The target is the oxalate decarboxylase OxdD from Bacillota, possibly a single domain of it. The site is a patch of strands and loops that mixes acidic side chains, nonpolar ones and exposed backbone.

Target sequence: MKTERVENMCGGEGHVIIKHILGETELNGKCGLYAEVTLEPGCTLGYHEHHGESETYYILSGEGMYDDNGNSRAVKAGDVTYTPDNCGHGLLNTGLEDLVFMALIIKE

The binder is a 67-residue, three-helix miniprotein that faces the site with helices 2 and 3.

Starting sequence: GRSVSEELFEEAKALLRKLKKKGGKDKKKSKAFARFEKAMAKLGKNEKKNAKVFEYFIEKFKKRLKD

The two are predicted to dock like this:
């Protein structure tokens, strides 16, 4: 498994830690990503749009403020988000603990 | 005049300043507070859109000040 640290991802504050659960071979061109993602307190995965794909987050622990195609709502452990093709989203860790979630990109 | 969203933003900032003073020696909290400050500054560029985020911060900051 590969772990990356991405600074100011999609223009967000701080960094994003991405632990890739599957490599390119296993994703087999069907999914763009299957990863465990961590936002430290105050870090943001900046707002971005998906084209030719959808993205699901499954929140494992922590809390945050999720921007759902321009509409903000709180998320917490157990919550699922879904961003359809041609929509956007972003996620800010508003807590004092790590916000950890699974991210899955399904290609069209 | 000033809007409700502008007041929420100013209140969130004021509460964060209080939290920073209360938690001044805790390195982990200080890092988080610095990031919250930067994130809020960006959100403040569109106060109307981000009013719910400021309300959420106010709620959480008030709770943390009581702890």
């Amino acid at each position: 498994m590969k772990t990356e640290r991405v600074e100011n991802m999609c223009g967000g504050e701080g960094h994003v830690i991405i632990k890739h659960i599957l490599g390119e071979t296993e994703l087999n061109g069907k999914c763009g990503l299957y990863a465990e993602v961590t936002l430290e307190p105050g870090c943001t995965l900046g707002y971005h749009e998906h084209h030719g794909e959808s993205e699901t987050y499954y929140i494992l622990s922590g809390e945050g403020m999720y921007d759902d195609n321009g509409n903000s709502r709180a998320v917490k452990a157990g919550d699922v988000t879904y961003t359809p093709d041609n929509c956007g989203h972003g996620l800010l860790n508003t807590g004092l603990e790590d916000l950890v979630f699974m991210a899955l990109i399904i290609k069209e | 005049g000033r809007s409700v969203s502008e007041e929420l933003f100013e209140e969130a900032k004021a509460l964060l300043r209080k939290l920073k003073k209360k938690g001044g020696k805790d390195k982990k909290k200080s890092k988080a507070f610095a990031r919250f400050e930067k994130a809020m500054a960006k959100l403040g560029k569109n106060e109307k859109k981000n009013a719910k985020v400021f309300e959420y911060f106010i709620e959480k900051f008030k709770k943390r000040l009581k702890d």

All structures and binding effects here come from computer prediction, not from experiment. Each variant is compared with the parent, the best design so far. Mutations are always in the binder, and target residues are labelled as such.

What does A32S+K52T+Y56Q do to the starting design?

Prediction: The variant ranks far lower. On helix 3, Y56 hydrogen-bonds to target E63 and lies against target M65, A74 and T94. Glutamine keeps only the M65 and T94 contacts, and binder R64 loses its bond to the target T94 backbone. Positions 32 and 52 change little at the interface, but no mutation can be blamed alone.

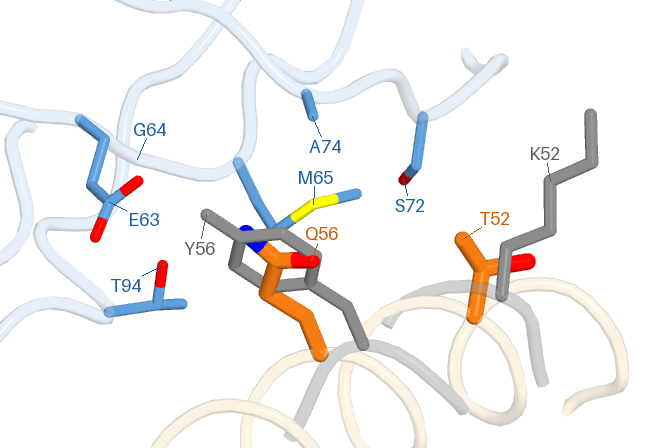
Y56Q and K52T near target E63, M65 and T94, with old side chains gray, new ones orange and target residues blue. Throughout, dashed lines are the polar contacts of just the one model drawn; the description keeps to bonds found in a majority of the models.

How does K38Y+K42Q+F57M fare?

Prediction: Predicted binding is greatly reduced. In the parent, K38 meets target E13, K42 bonds to the target G11 backbone, and F57 covers target L92 and T94. The variant cannot be placed reliably, though losing positive charge near an acidic loop may contribute.

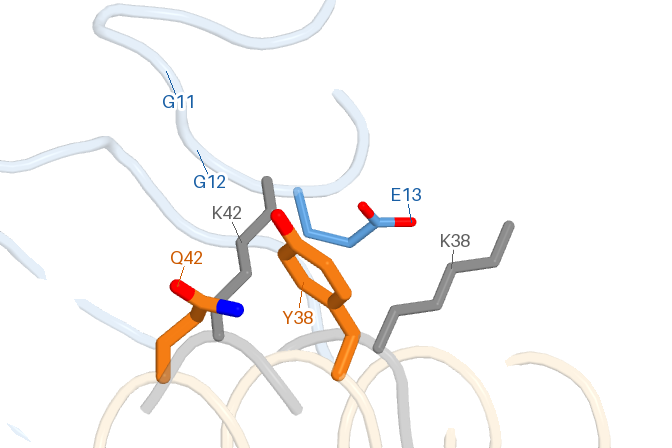
K38Y and K42Q beside target G11, G12 and E13.

What follows from A39V, on helix 2?

Prediction: The variant ranks higher and becomes the parent. Alanine only grazes target L92, whereas valine rests against both L92 and E13. Binder K38 gains a salt bridge to target E13, although F36 loses touch with target L96. The two added methyl groups probably fill spare room at the interface.

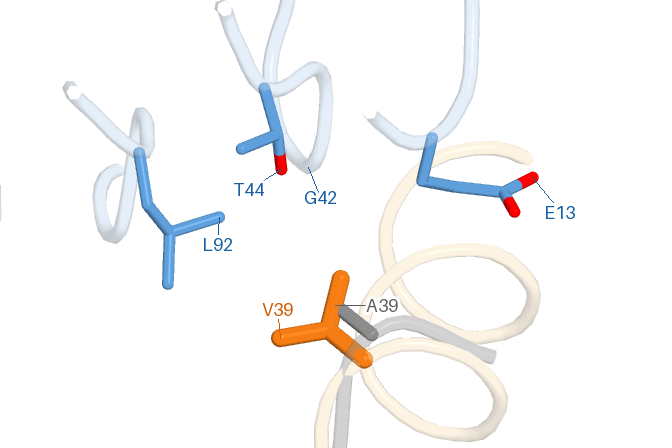
A39V among target E13, G42, T44 and L92.

What is the effect of K38R+K52M+Y56F?

Prediction: It is computed to be unfavorable. R38 keeps the salt bridge to target E13, and M52 only skims target S72. Without the tyrosine hydroxyl, F56 cannot hydrogen-bond to target E63, and it also leaves target T94. The visible losses are on helix 3, but their shares are unknown.

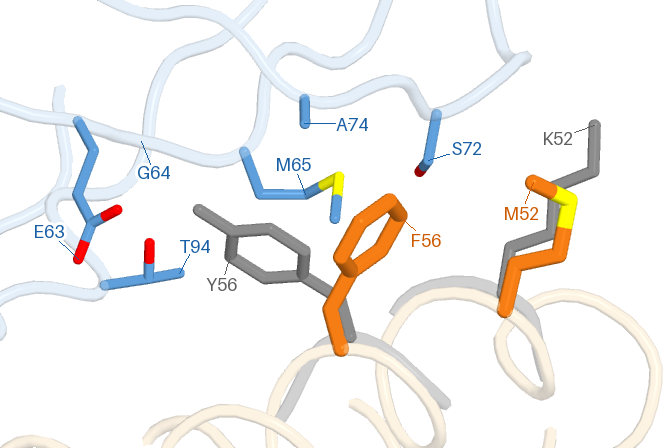
Y56F and K52M near target E63, M65, S72 and T94.

How does K29D+A32L+F33M, all on helix 2, compare?

Prediction: The variant is expected to be a far weaker binder, and its placement is uncertain. In the parent, A32 sits against target P41, F33 brushes target L96, and K29 has no lasting partner. These modest contacts do not explain so large a drop.

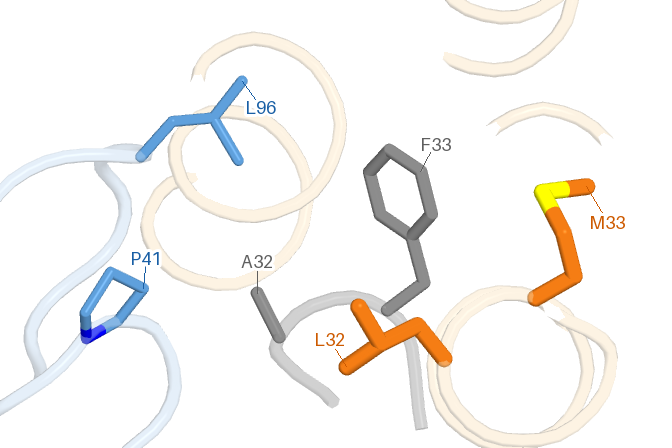
A32L and F33M near target P41 and L96, with the variant overlaid on the parent's pose.

What happens with K38Y+V53L+K60Y?

Prediction: The predicted effect is strongly negative, with no dependable binding position. Tyrosines cannot replace the salt bridges from K38 to target E13 and from K60 to target E63. Leucine also adds bulk where V53 meets target M65. Lost charge or crowding could be responsible.

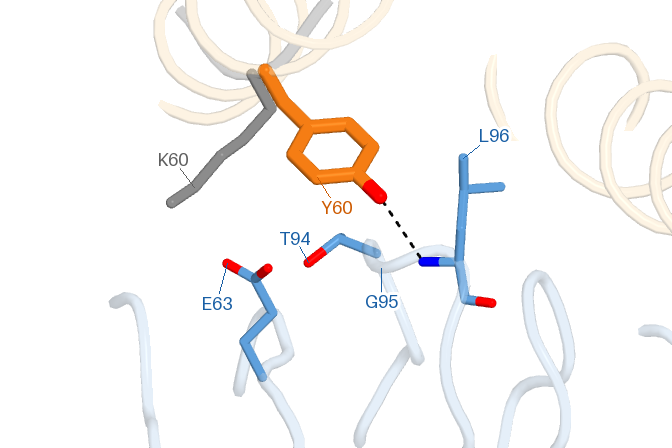
K60Y near target E63, T94, G95 and L96.

Where does A32G+K42R+R64K rank?

Prediction: It ranks far lower. G32 retreats from target P41, while R42 trades a backbone bond to target G11 for a salt bridge to target E13. K64 keeps the contact with target L96 but loses arginine's links to target E63, T94 and G95. Preserving charge does not preserve contacts, and glycine may also loosen helix 2.

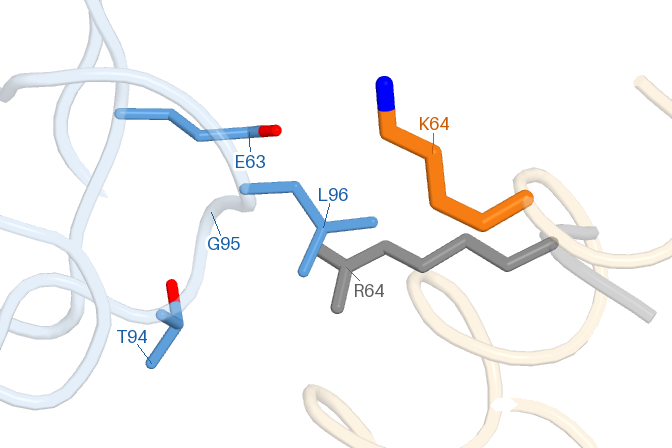
R64K beside target E63, T94, G95 and L96.

What does K29Q+R35H+K60F do?

Prediction: Predicted binding is sharply reduced. R35 lies across target E13, G42 and C43, pairs with target E40 and bonds to the target P41 backbone. The shorter, mostly neutral histidine gains a hydrogen bond to E13 but loses E40 and P41, a plausible cost. F60 swaps a salt bridge to target E63 for contact with target G95 and L96, and binder K38 and R64 also lose their salt bridges.

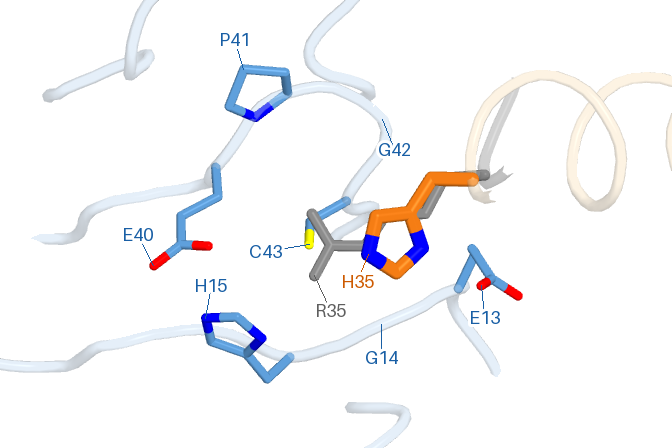
R35H among target E13, E40, P41, G42 and C43.

How does F36H, on helix 2, fare?

Prediction: The mutation is computed to be highly unfavorable. Histidine still touches target G42 and T94, as phenylalanine does, and adds a hydrogen bond to the target G95 backbone. This spot probably prefers a nonpolar ring, since shielding a polar group from water can cost more than a new bond repays.

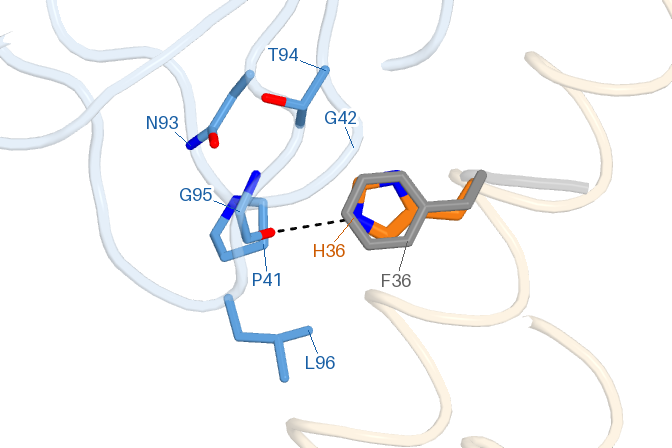
F36H near target G42, T94 and G95.

What comes of A14S+K38R+F57L?

Prediction: Predicted binding is improved, and all three mutations are carried forward. S14, on helix 1, makes no lasting target contact. R38 preserves the salt bridge to target E13, and L57 keeps target T94 but releases target L92. Binder Y56 switches its hydrogen bond from target E63 to T94. The contacts offer no clear reason for the gain.

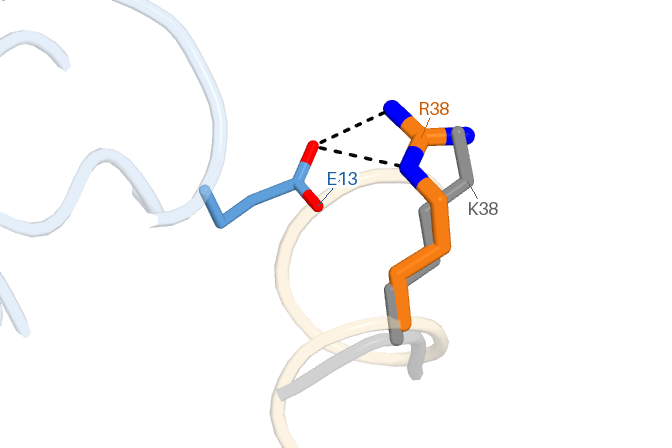
K38R beside target E13.

What is the effect of V53T+Y56A+K60N, all on helix 3?

Prediction: The variant is expected to be a stronger binder and becomes the parent. T53 stays against target M65, while A56 retains only target T94. N60 replaces the salt bridge to target E63 with hydrogen bonds to E63 and the target T94 backbone, both of which binder R64 releases. Binder F36 gains target P41 and L96 as A32 leaves P41. The smaller side chains may together let the helices settle more snugly.

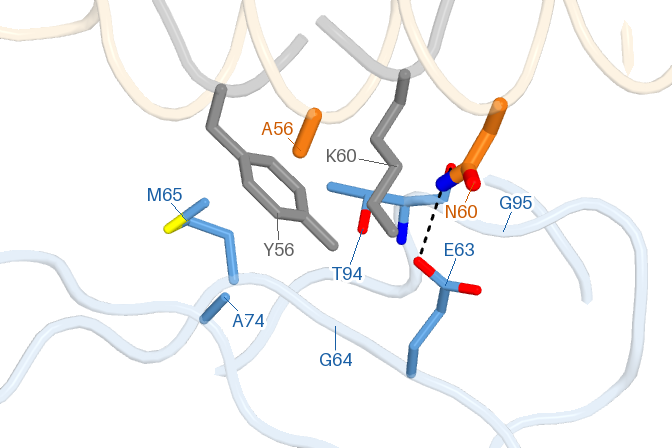
Y56A and K60N near target E63, M65 and T94.

How does K52L, on helix 3, compare?

Prediction: It ranks far lower and has no reliable placement. In this parent, K52 hydrogen-bonds to the target S72 backbone, which a leucine side chain cannot do. As this is the only mutation, lysine's long reach and charged tip probably matter here.

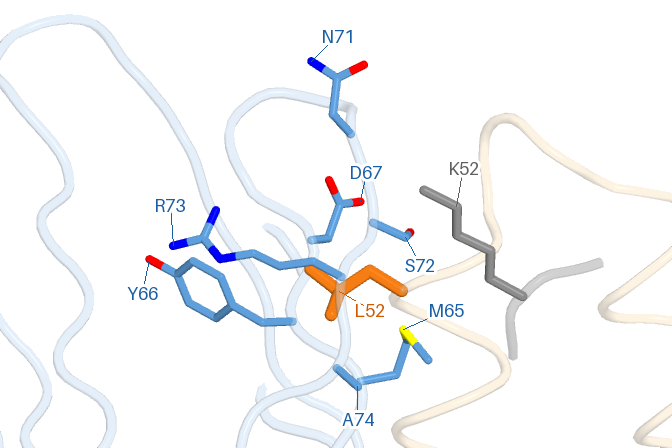
K52L near target M65, D67 and S72, with the variant overlaid on the parent's pose.

What happens with R35F+K52D+N60W?

Prediction: The effect is computed to be very unfavorable, and the binding position is unresolved. The mutations replace the side chains that bond to target E40 and P41 (R35), S72 (K52), and E63 and T94 (N60). D52 also brings negative charge to an acidic surface. Any of these could contribute.

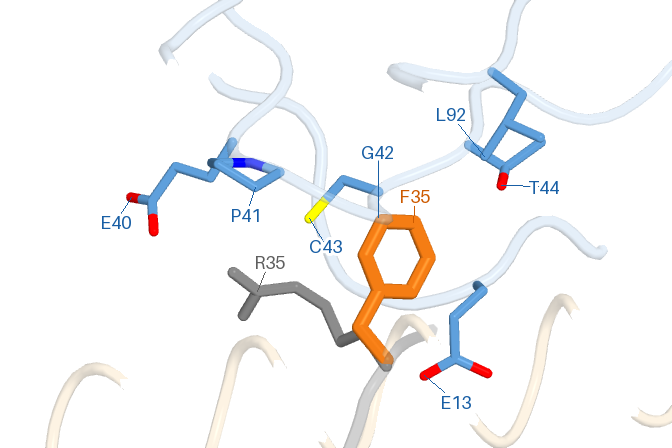
R35F near target E13, E40 and P41, with the variant overlaid on the parent's pose.

What does K28R+K49R+A56V do?

Prediction: Predicted binding is essentially unchanged, so the parent stays. Neither lysine has a lasting partner, whereas R28 forms salt bridges to target E40 and D98, and R49 to target D67. V56 adds target M65 to its T94 contact. Salt bridges at the rim may earn little because water competes for the charges.

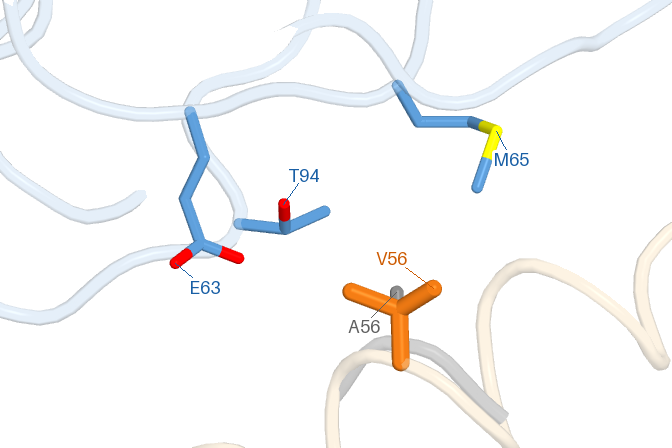
A56V near target E63, M65 and T94.

Where does K28R+K29L+A34G rank?

Prediction: It ranks about level with the parent, which is retained. R28 again reaches target E40 and D98, while positions 29 and 34 have no stable target contact before or after. These salt bridges again bring no net gain, though the other mutations could mask one.

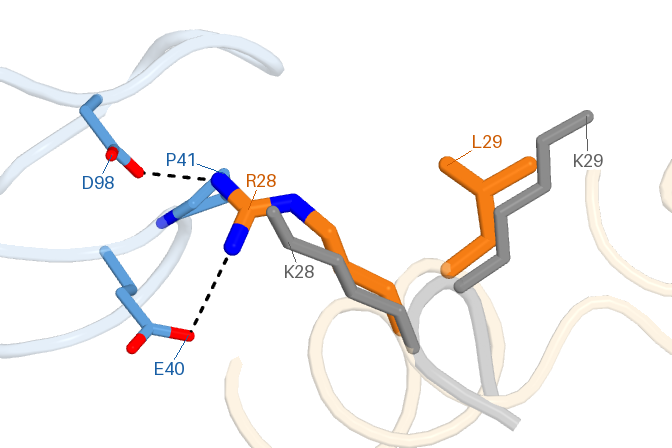
K28R and K29L near target E40, P41 and D98.

What follows from E6L+E37I+K42R?

Prediction: The predicted effect is negative. R42 hydrogen-bonds to the backbone of target G11, which K42 only brushes, but binder A56 loses target T94. Positions 6 and 37 stay off the interface. The contacts leave the decline largely unexplained; replacing glutamates with greasy side chains may affect the binder itself.

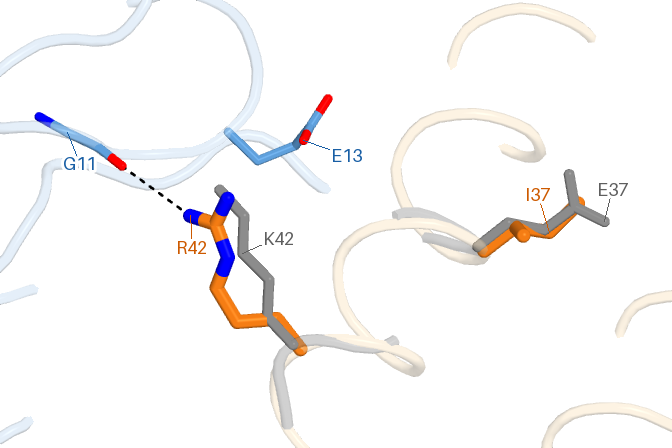
K42R and E37I near target G11 and E13.

How does R38L+L57P+N60Y fare?

Prediction: The variant is expected to be a much weaker binder, with no trustworthy placement. Leucine cannot make R38's salt bridge to target E13, and tyrosine is far bulkier than N60, which bonds to target E63 and T94. Proline, replacing L57 against T94, lacks a backbone NH and may break helix 3.

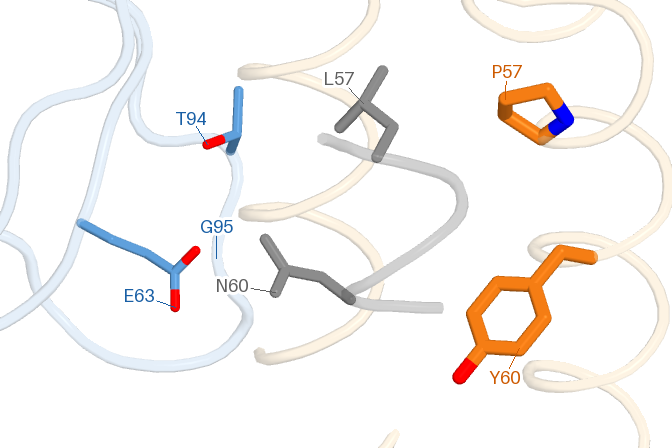
N60Y and L57P near target E63, T94 and G95, with the variant overlaid on the parent's pose.

What is the effect of E11R+F36Y+D67Q?

Prediction: Predicted binding is reduced. Y36 adds hydrogen bonds to the backbone of target G42, N93 and G95 but loses target L96. R11 stays off the interface, and Q67 only grazes L96. The result echoes F36H and fits a preference for a nonpolar ring, although F36Y is not tested alone.

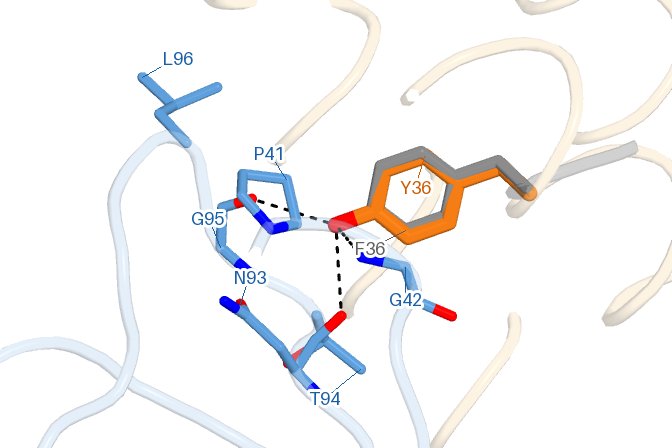
F36Y among target G42, N93, G95 and L96.

What happens with R35K+R38S+N60V?

Prediction: The variant ranks far lower, and the binder shifts on the target. K35 keeps the salt bridge to target E40 but loses arginine's other contacts. S38 lets go of target E13, and V60 touches target T94 without asparagine's hydrogen bonds. New nonpolar contacts from binder A32, F33 and V39 do not compensate, suggesting that the lost polar links help hold the binder in position.

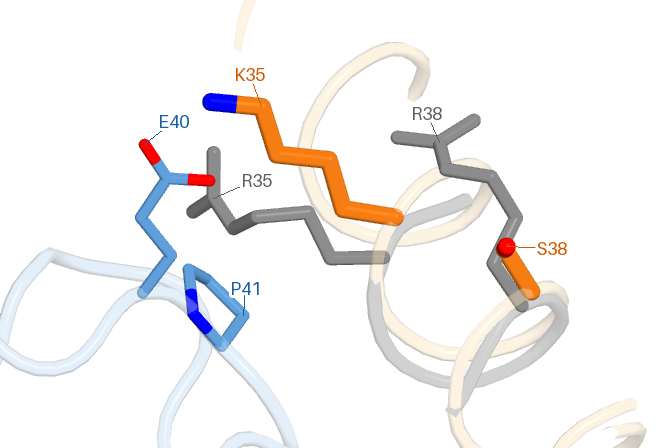
R35K and R38S near target E40 and P41, with the parent overlaid on the variant's pose.

The best design overall carries A14S+K38R+A39V+V53T+Y56A+F57L+K60N. It ranks far higher than the start, and its interface is predicted with confidence.

Final sequence: GRSVSEELFEEAKSLLRKLKKKGGKDKKKSKAFARFERVMAKLGKNEKKNAKTFEALIENFKKRLKD

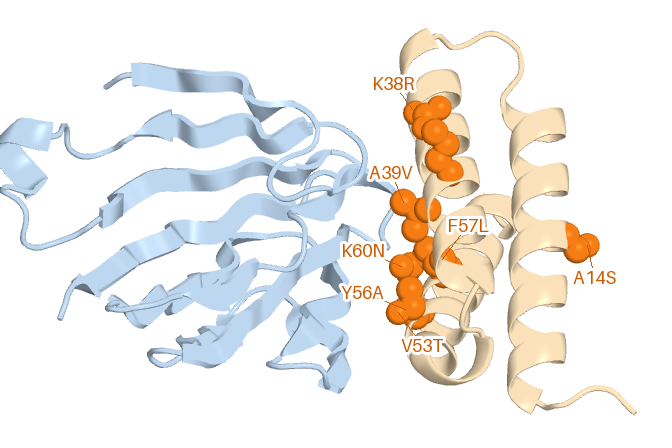
The final complex, with the target pale blue, the binder pale orange and side chains that differ from the start as orange spheres.

On helix 2, the predictions favor arginine at 35 to span target E13, E40 and P41, and a positive side chain at 38 for target E13. They favor phenylalanine at 36 against target P41, G42, T94 and L96, and valine over alanine at 39 beside target L92.

On helix 3, they favor lysine at 52 for the target S72 backbone, and compact side chains at 53, 56 and 57 over target M65 and T94. Asparagine at 60 bonds to target E63 and T94, while F61 and R64 cover target L96. Only the preferences at 36, 39 and 52 rest on single mutations; the others are inferred from combinations or modelled contacts.

The predictions argue against polar rings at 36 and leucine at 52. Less directly, they disfavor replacing R35, removing the charge at 38, and placing aromatics at 60 or proline within helix 3. Extra hydrogen bonds or rim salt bridges do not by themselves assure stronger predicted binding.